Changes to an antibody Fv against a SnoaL-like domain-containing protein

The target, a SnoaL-like domain-containing protein from Hyphomicrobiales: MTFATPSPIKPTAHDLTERCRQTAADLVAAFAAQDIETIMSLFADDATYCDVQGAGQRGDEYHGKDAIRAAFLAGFDALGEHTYEAVAVAAEGTTAFASWVLIHGRADDPSAPRFDGADHFEMDENARVVLKKGWLKGLSAVLPEAA

The starting Fv, with heavy (H:) and light (L:) chains each numbered sequentially: VH: DVQLQESGPSLVKPSQTLSLTCSVTGDSITDNHWSWIRKFPGNRLEYMGYVLYSGLTNYNPSLKSRISITRDTSKNQYYLDLNSVTTEDTATYYCANYGLDYWGQGTLVTVSA VL: DIVLTQSPATLSVTPGNSVSLSCRASQSVFSRFHWYQQKSHESPRLLIKYASSLASGIPSRFRGRGRGTRFRLSINSVETEDFGMYFCQQDKNGRTTFGGGTKLEIK

Computed backbone of the complex, before any changes:
């Protein structure tokens, strides 16, 4: 017998952790589809996005849903044909991490370049993203410096 | 596997609310995202909107304040309400999953005086 | 919104012959492009996803090709069950639109 004696079910930190893990997993899937409306529905109103590009410690930062939406759409156009495959998603409370592979091209093209990436997420009590901070291998290969 | 079935009235008067039900079997509606699509006379298809597994909704801007998509998870159903209909809303209405690979049979709704 | 223009509007064919249907997008959708079949009194059926990938259970006589703004659906050796409407669909940036359809009918 364990300390897990049957008791009334109530909301717990474990339930929030699983919701946050699911939000991160759903975000990777929504980015793979480039579904901007689903992506933005998973963000809090006052969220921050830290891009893989930019000179700052966290890259270029975008604050609020309007700025974040514009940044994501610009990124989709800059990458052109692309998708993502999720590799691993984990959460502890309202902190989540996802690792994934960027496929720069079609998923069914074995010659399409593939690059490892990851995101750090912080979320609120509704499991909505308040911070998305990413890393990407091969950045200069997929997003050459804009003139 | 997953099956979707539309139900509701076949005739609605102008200015009323068109209300439809989609019954889902073979999947839990809380495990997926779900859509409404309509086909007008003349074969024009229009994507109307979707509801996420979380309950959040996203609508075609052309339908903005007129459309509402809701769920009842205990019945495994989701719903379409379209307010203030006109004869231009006469169409066959389909429910479908988000990826549009599972569709209901469709139900014709005529808006007529 | 991205406008999809299908041509021809109607295509008459004798079973056993091959046909090609066209769809043009008003701007590039990359490969965010799909094909559907709809027979009389049936719901739409996904044929091709992502421009060229056959959906589950679709016969290999269907073939999709294209990228960007110009897409084609080919049917090799048309069978009697293939007659009906064909629609193209795109979902770039999650904003789905459909083409006006091509009717494939028996000659």
């Amino acid at each position: 017998m364990t300390f897990a004696t049957p008791s009334p079910i109530k909301p717990t930190a474990h339930d929030l952790t699983e919701r946050c893990r699911q939000t991160a997993a759903d975000l990777v899937a929504a980015f793979a589809a480039q579904d901007i409306e689903t992506i933005m529905s998973l963000f809090a109103d006052d969220a921050t996005y830290c891009d893989v590009q930019g000179a700052g410690q966290r890259g270029d930062e975008y604050h609020g849903k309007d700025a974040i939406r514009a940044a994501f759409l610009a990124g989709f156009d800059a990458l052109g044909e692309h998708t993502y495959e999720a590799v691993a998603v984990a959460a502890e409370g309202t902190t989540a991490f996802a690792s994934w592979v960027l496929i720069h091209g079609r998923a069914d093209d074995p010659s399409a370049p593939r690059f490892d990436g990851a995101d750090h997420f912080e979320m609120d009590e509704n499991a909505r993203v308040v911070l998305k901070k990413g890393w990407l291998k091969g950045l200069s290969a997929v997003l050459p410096e804009a003139a | 596997d997953v099956q979707l079935q539309e139900s509701g009235p076949s005739l609605v008067k102008p200015s009323q609310t068109l209300s439809l039900t989609c019954s889902v079997t073979g999947d839990s509606i809380t495990d997926n995202h779900w859509s409404w699509i309509r086909k007008f006379p003349g074969n024009r298809l229009e994507y109307m909107g979707y509801v996420l597994y979380s309950g959040l909704t996203n609508y075609n801007p052309s339908l903005k304040s007129r459309i509402s998509i809701t769920r009842d998870t205990s019945k495994n159903q989701y719903y379409l309400d379209l307010n203030s209909v006109t004869t231009e809303d006469t169409a066959t209405y389909y429910c479908a999953n988000y990826g549009l690979d599972y569709w209901g049979q469709g139900t014709l709704v005529t808006v007529s005086a | 919104d991205i406008v999809l223009t299908q041509s021809p509007a109607t295509l008459s064919v004798t079973p056993g012959n091959s046909v090609s249907l066209s769809c043009r997008a008003s701007q590039s959708v990359f490969s965010r492009f799909h094909w559907y079949q709809q027979k009389s009194h049936e719901s739409p059926r996904l044929l091709i996803k992502y421009a060229s990938s056959l959906a589950s259970g679709i016969p290999s006589r269907f073939r999709g090709r294209g990228r960007g703004t110009r897409f084609r659906l080919s049917i090799n050796s048309v069978e009697t069950e293939d007659f009906g409407m064909y629609f193209c669909q795109q979902d770039k940036n999650g904003r789905t639109t459909f083409g006006g359809g091509t009717k494939l009918e028996i000659k």

Every structure and every effect on binding described here was computed, and none was measured.

Step 1. L:F30S replaced a CDR-L1 phenylalanine that rested against Gly80 in a target loop. The variant was predicted to bind the target worse, and the starting design remained the running best. No reliable pose emerged. Glycine leaves the neighboring backbone exposed for a flat ring to lie on, and serine was probably too small to cover it.

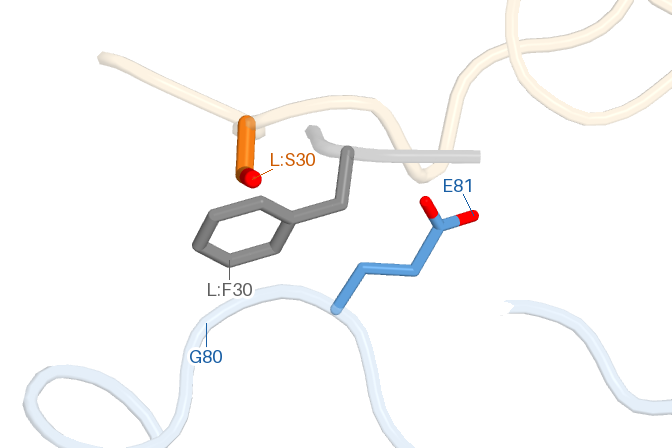
L:F30S near target Gly80 and Glu81, with the old side chain in gray, the new one in orange and the target's residues in blue. The close-ups each come from a single predicted structure, whose polar contacts are dashed; some don't hold up in repeat predictions, and the text doesn't count them.

Step 2. L:N93R changed a CDR-L3 asparagine that packed against target Leu73. For predicted binding it was detrimental, and it was dropped. The variant could not be placed with confidence, but a long, charged side chain may have been hard to fit so close to a hydrophobic residue.

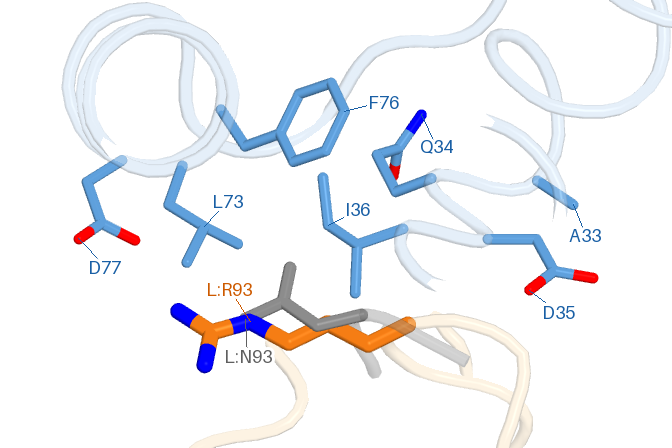
L:N93R with target Ala33 to Ile36, Leu73, Phe76 and Asp77.

Step 3. L:F30W returned to the phenylalanine lying on target Gly80. Against the running best it likely won on binding by a wide margin, and it was carried forward. L:Trp30 kept the Gly80 contact and also reached target Gln34, Phe76 and Glu81. Elsewhere, L:Arg67 gained a salt bridge to target Glu81, while H:Asn58 came off target Glu37 and L:Gly94 lost its backbone hydrogen bond to target Gln34. The broader indole presumably covered this patch more fully, enough to outweigh those losses.

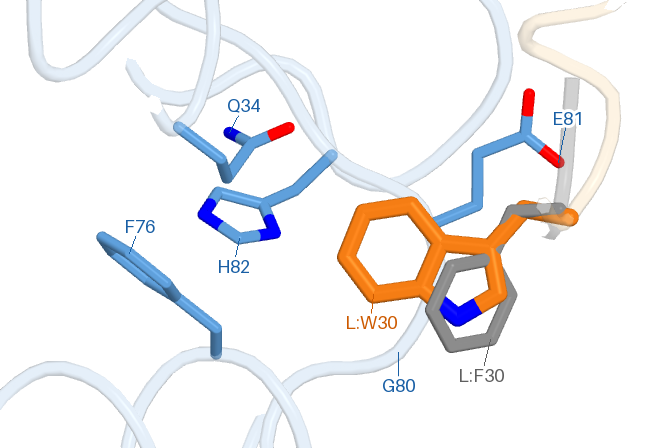
L:F30W with target Gln34, Phe76, Gly80, Glu81 and His82.

Step 4. H:N58D/L:Y50Q/L:G94N touched three loops. H:Asn58 in CDR-H2 was now hydrogen-bonded to target Thr38, L:Tyr50 in CDR-L2 packed against target Ala107 and Asp108, and L:Gly94 in CDR-L3 only grazed target Ala33 to Asp35. The predicted strength of binding shrank sharply, and none of the changes was kept. With no dependable pose, the blame could not be divided. A new negative charge near target Asp35, the loss of an aromatic ring and a less flexible CDR-L3 were all plausible costs.

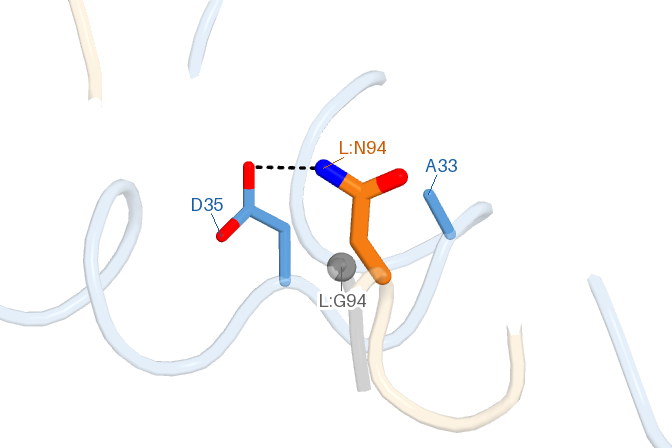
L:G94N, one of this step's changes, with target Ala33 and Asp35.

Step 5. L:S31N altered a CDR-L1 serine that hydrogen-bonded to target Glu81 through both backbone and side chain, and also lay against target Arg106. The modelled bond with the target was much weaker than in the running best, so the serine stayed. The variant had no convincing pose. Asparagine can donate hydrogen bonds too, but its larger amide may not have fitted where the short hydroxyl did.

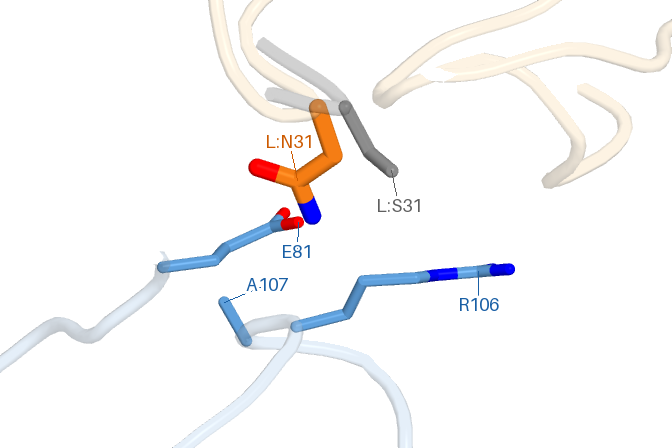
L:S31N laid onto the earlier design's pose, with target Glu81, Arg106 and Ala107.

Step 6. L:N93G removed a side chain that by now only brushed target Ala33 to Ile36 and Phe76. The variant was predicted to bind better and became the running best. L:Gly93 made a backbone-to-backbone hydrogen bond with target Ala33, and in the heavy chain H:Tyr53 picked up target Ala25 and H:Ser54 picked up target Gln22. Glycine probably let CDR-L3 bring its main chain up to the target helix, which would fit with arginine's poor showing here.

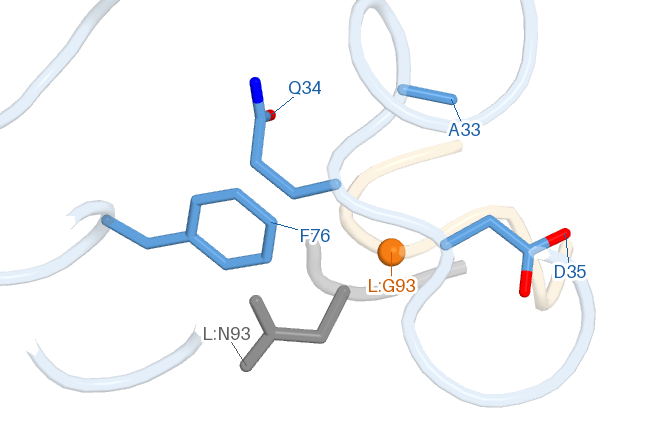
L:N93G with target Ala33, Gln34, Asp35 and Phe76.

Step 7. L:R32W exchanged a CDR-L1 arginine that hydrogen-bonded to target Gln34 and to the backbone of target Ala32 and His82. For predicted binding the change was strongly detrimental, and the running best stood. No trustworthy pose was found. An indole cannot reproduce the spread of hydrogen bonds a guanidinium offers, and in this background it apparently gained nothing to make up for them.

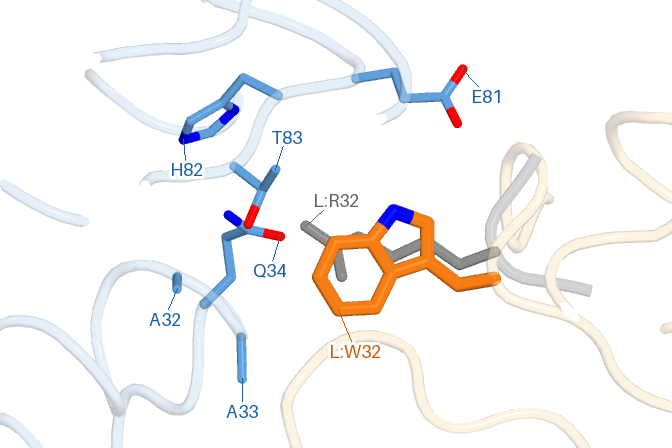
L:R32W with target Ala32 to Gln34 and Glu81 to Thr83.

Step 8. L:W30S put serine in place of the tryptophan covering target Gln34, Gly80 and Glu81. Against the running best it likely lost heavily on binding, and the tryptophan was retained. As in step 1, serine gave no clear pose. The order at this position, tryptophan over phenylalanine over serine, suggested that aromatic surface area was what counted.

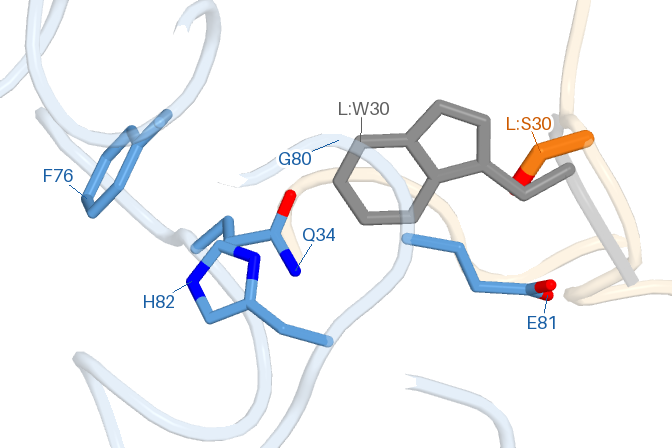
L:W30S with target Gln34, Phe76, Gly80, Glu81 and His82.

Step 9. H:L52D/H:L56V/L:D91G changed two CDR-H2 leucines and a CDR-L3 aspartate. H:Leu52 packed against target Asp26 and Thr38, H:Leu56 lay on target Leu42, and L:Asp91 made only glancing contact with target Ala33. The computed strength of binding fell steeply, and the set was discarded. The pose was too uncertain to read. An aspartate facing target Asp26 would invite repulsion, and valine might fall short of Leu42, but neither was tested alone.

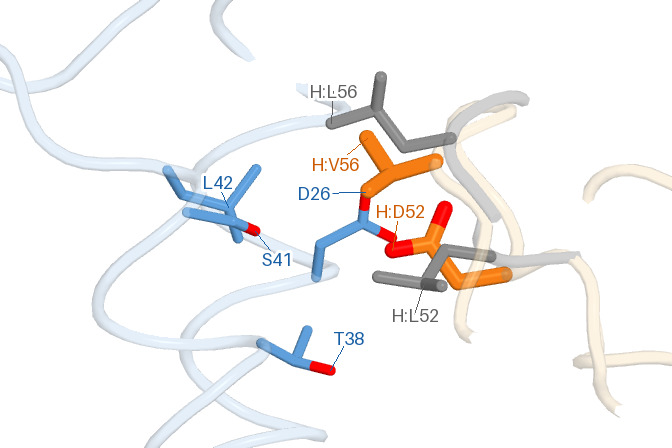
H:L52D and H:L56V laid onto the earlier design's pose, with target Asp26, Thr38, Ser41 and Leu42.

Step 10. H:N58E replaced the CDR-H2 asparagine, which at this stage hydrogen-bonded to both target Asp35 and Thr38. The predicted bond with the target was weaker than in the running best, and the asparagine was kept. H:Glu58 made neither hydrogen bond and merely skimmed target Glu37, Thr38 and Ser41. A carboxylate cannot donate to Asp35 as an amide can, and the acidic surroundings probably repelled it. The same could have applied to the aspartate in step 4.

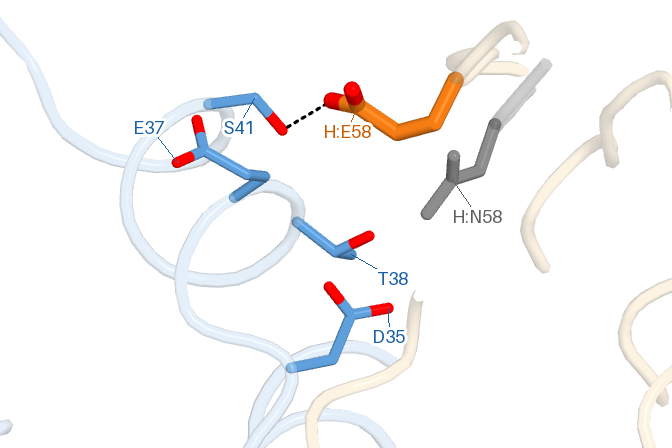
H:N58E with target Asp35, Glu37, Thr38 and Ser41.

Step 11. H:L52P/L:S53R/L:G93D changed the leucine lying against target Asp26 and Thr38, a CDR-L2 serine hydrogen-bonded to target Arg106 and Asp108, and the glycine whose backbone met target Ala33. The variant was predicted to bind far worse and went no further. It could not be positioned reliably, and no single cause could be picked out. Proline might have distorted CDR-H2, arginine might have been repelled by Arg106, and aspartate might have undone glycine's close approach.

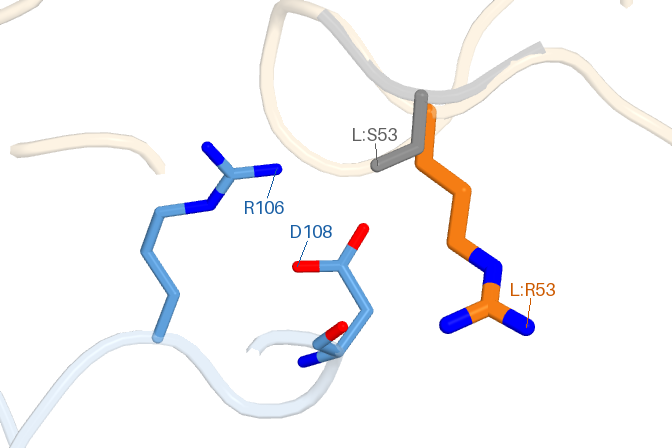
L:S53R, one of this step's changes, laid onto the earlier design's pose, with target Arg106 and Asp108.

Step 12. H:H33L/H:Y98R/L:R32W combined two heavy-chain changes with the one from step 7. H:His33 in CDR-H1 lightly touched target Asp26 and Ala29, H:Tyr98 in CDR-H3 grazed target Ala33, and L:Arg32 held its hydrogen bonds to target Ala32, Gln34 and His82. For predicted binding the combination was beneficial, and all three changes were carried forward. L:Trp32 packed against target Ala33 and the strand residue Thr83, while H:Leu33 just reached target Ala29 and H:Arg98 had no consistent contact. L:Ser31 lost its backbone hydrogen bond to target Glu81 and its packing on Arg106. Since L:R32W alone had fared badly in the same parent, one or both heavy-chain changes made the difference. Their sparse contacts did not explain how, though they may have reshaped the loops so that the indole could settle.

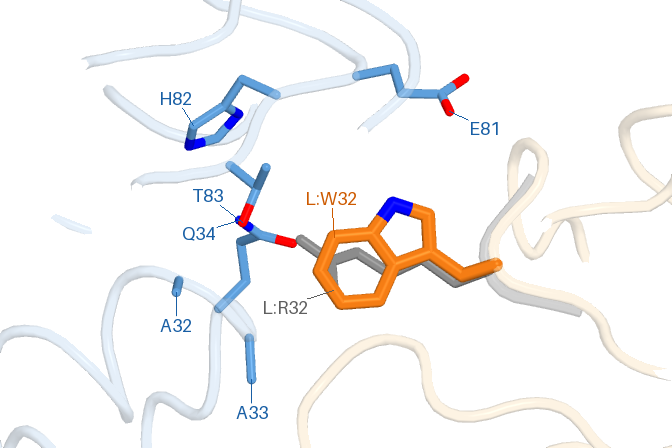
L:R32W, one of this step's changes, with target Ala32 to Gln34 and Glu81 to Thr83.

Step 13. H:L52Y/L:Y50F/L:G94W introduced three aromatic side chains. H:Leu52 still packed against target Asp26 and Thr38, L:Tyr50 lay on target Ala107 and Asp108 with a backbone-mediated hydrogen bond to Arg106, and L:Gly94 sat at the edge of target Ala33 and Asp35. Against the running best the variant likely lost on binding by a wide margin, and it was set aside. No firm pose emerged. Crowding at H:52 or L:94 seemed plausible, though the missing hydroxyl at L:50 could not be excluded.

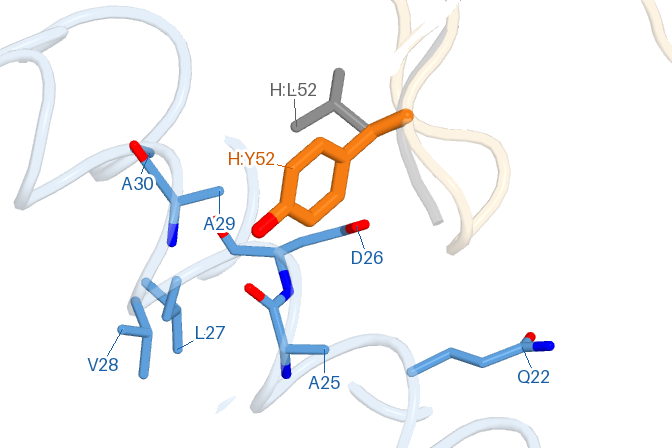
H:L52Y, one of this step's changes, laid onto the earlier design's pose, with target Gln22 and Ala25 to Ala30.

Step 14. H:Y53W enlarged a CDR-H2 tyrosine that packed against Ala25 and Asp26 on a target helix and had a backbone-mediated hydrogen bond to Asp26. The predicted strength of binding shrank greatly, so the tyrosine stayed. H:Trp53 packed against target Gln22 and Ala25 and still hydrogen-bonded to Asp26, though no longer through backbone, and L:Trp32 gained contact with target Glu81. These modest differences did not account for so large a drop, although the bigger ring may have shifted the loop on the helix.

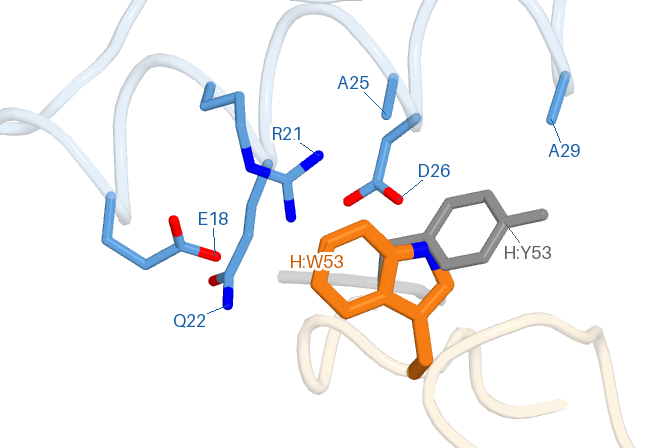
H:Y53W with target Glu18, Arg21, Gln22, Ala25, Asp26 and Ala29.

Step 15. H:Y50Q replaced a CDR-H2 tyrosine that hydrogen-bonded to target Asp35. The modelled bond with the target was weaker than in the running best, and the change was not kept. H:Gln50 made no lasting contact, and H:Leu52 came away from target Thr38. Glutamine was probably too short and flexible to put a donor where the tyrosine had held its hydroxyl.

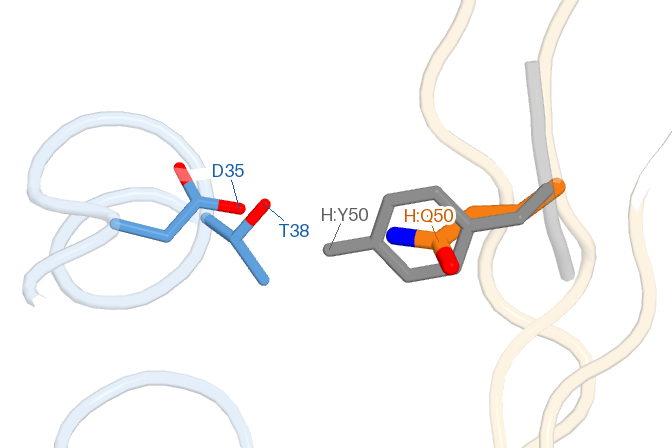
H:Y50Q with target Asp35 and Thr38.

Step 16. H:Y50R put a positive charge in place of the same tyrosine, the partner of target Asp35. The variant was predicted to bind worse, leaving the running best unchanged. H:Arg50 formed no salt bridge or other stable contact. H:Leu52 again left target Thr38, and H:Asn58 lost its hydrogen bond to Asp35. L:Ser31 regained the contacts lost in step 12 and L:Trp32 added target Ala32, evidently without making up the difference. Taken with step 15, this suggested that the rigid ring both aimed the hydroxyl and supported its neighbors, which opposite charge alone could not do.

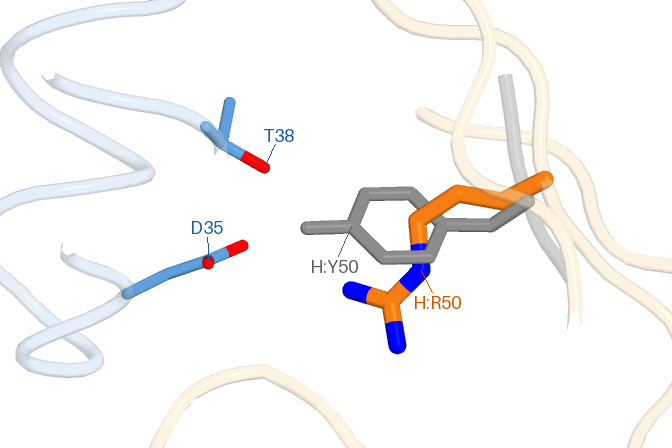
H:Y50R with target Asp35 and Thr38.

Step 17. H:L33K/H:Y50R/H:S54T changed the leucine grazing target Ala29, the tyrosine bonded to target Asp35, and a CDR-H2 serine that packed against target Gln22 and hydrogen-bonded to Asp26 through backbone and side chain. For predicted binding the combination was highly detrimental, and it was dropped. It yielded no credible pose. H:Y50R alone had cost less, so the lysine, the threonine or both probably added to the damage, perhaps by burying a charge or crowding the helix with an extra methyl group.

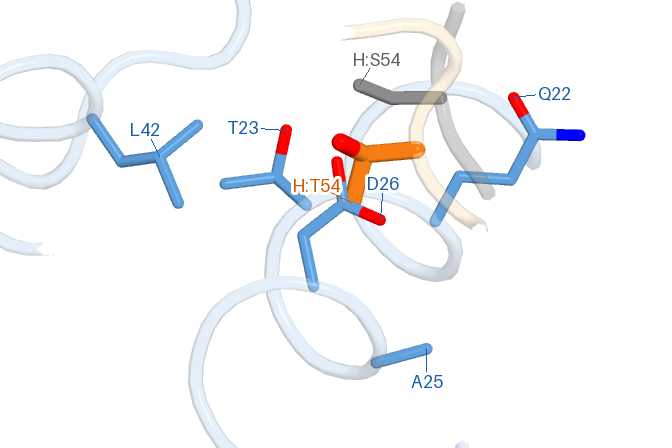
H:S54T, one of this step's changes, laid onto the earlier design's pose, with target Gln22, Thr23, Ala25, Asp26 and Leu42.

The best design overall came from step 12 and differed from the start by H:H33L/H:Y98R/L:F30W/L:R32W/L:N93G. It was predicted to bind far better than the starting Fv, with a confidently modelled interface.

Its sequence: VH: DVQLQESGPSLVKPSQTLSLTCSVTGDSITDNLWSWIRKFPGNRLEYMGYVLYSGLTNYNPSLKSRISITRDTSKNQYYLDLNSVTTEDTATYYCANRGLDYWGQGTLVTVSA VL: DIVLTQSPATLSVTPGNSVSLSCRASQSVWSWFHWYQQKSHESPRLLIKYASSLASGIPSRFRGRGRGTRFRLSINSVETEDFGMYFCQQDKGGRTTFGGGTKLEIK

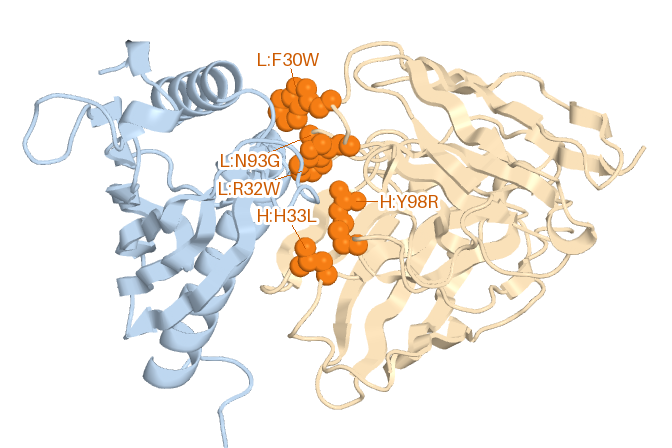
The whole final complex, with the target in pale blue, the binder in pale orange and the side chains that differ from the start as orange spheres.

On the light chain, the predictions favored a broad aromatic at L:30, best of all tryptophan, over target Gln34, Gly80 and Glu81. They favored a small hydroxyl at L:31 for target Glu81, and glycine at L:93 so that the backbone could meet target Ala33. Tryptophan at L:32, against target Ala33 and Thr83, was favored only in the company of H:H33L/H:Y98R. L:Tyr50, L:Ser52 and L:Ser53 held the target's Arg106 to Asp108 loop, though none was varied alone.

On the heavy chain, CDR-H2 carried the interface, and the predictions favored neutral hydrogen-bond donors facing the target's acids: H:Tyr50 and H:Asn58 at Asp35, and H:Tyr53 and H:Ser54 at Asp26. H:Leu52 and H:Leu56 supplied packing on target Thr38 and Leu42, although these two and H:Ser54 were changed only in combinations. The predictions argued against shrinking L:30, enlarging L:31, L:93 or H:53, placing an acid at H:58, and trading H:Tyr50 for a flexible side chain, even one whose charge complemented the target.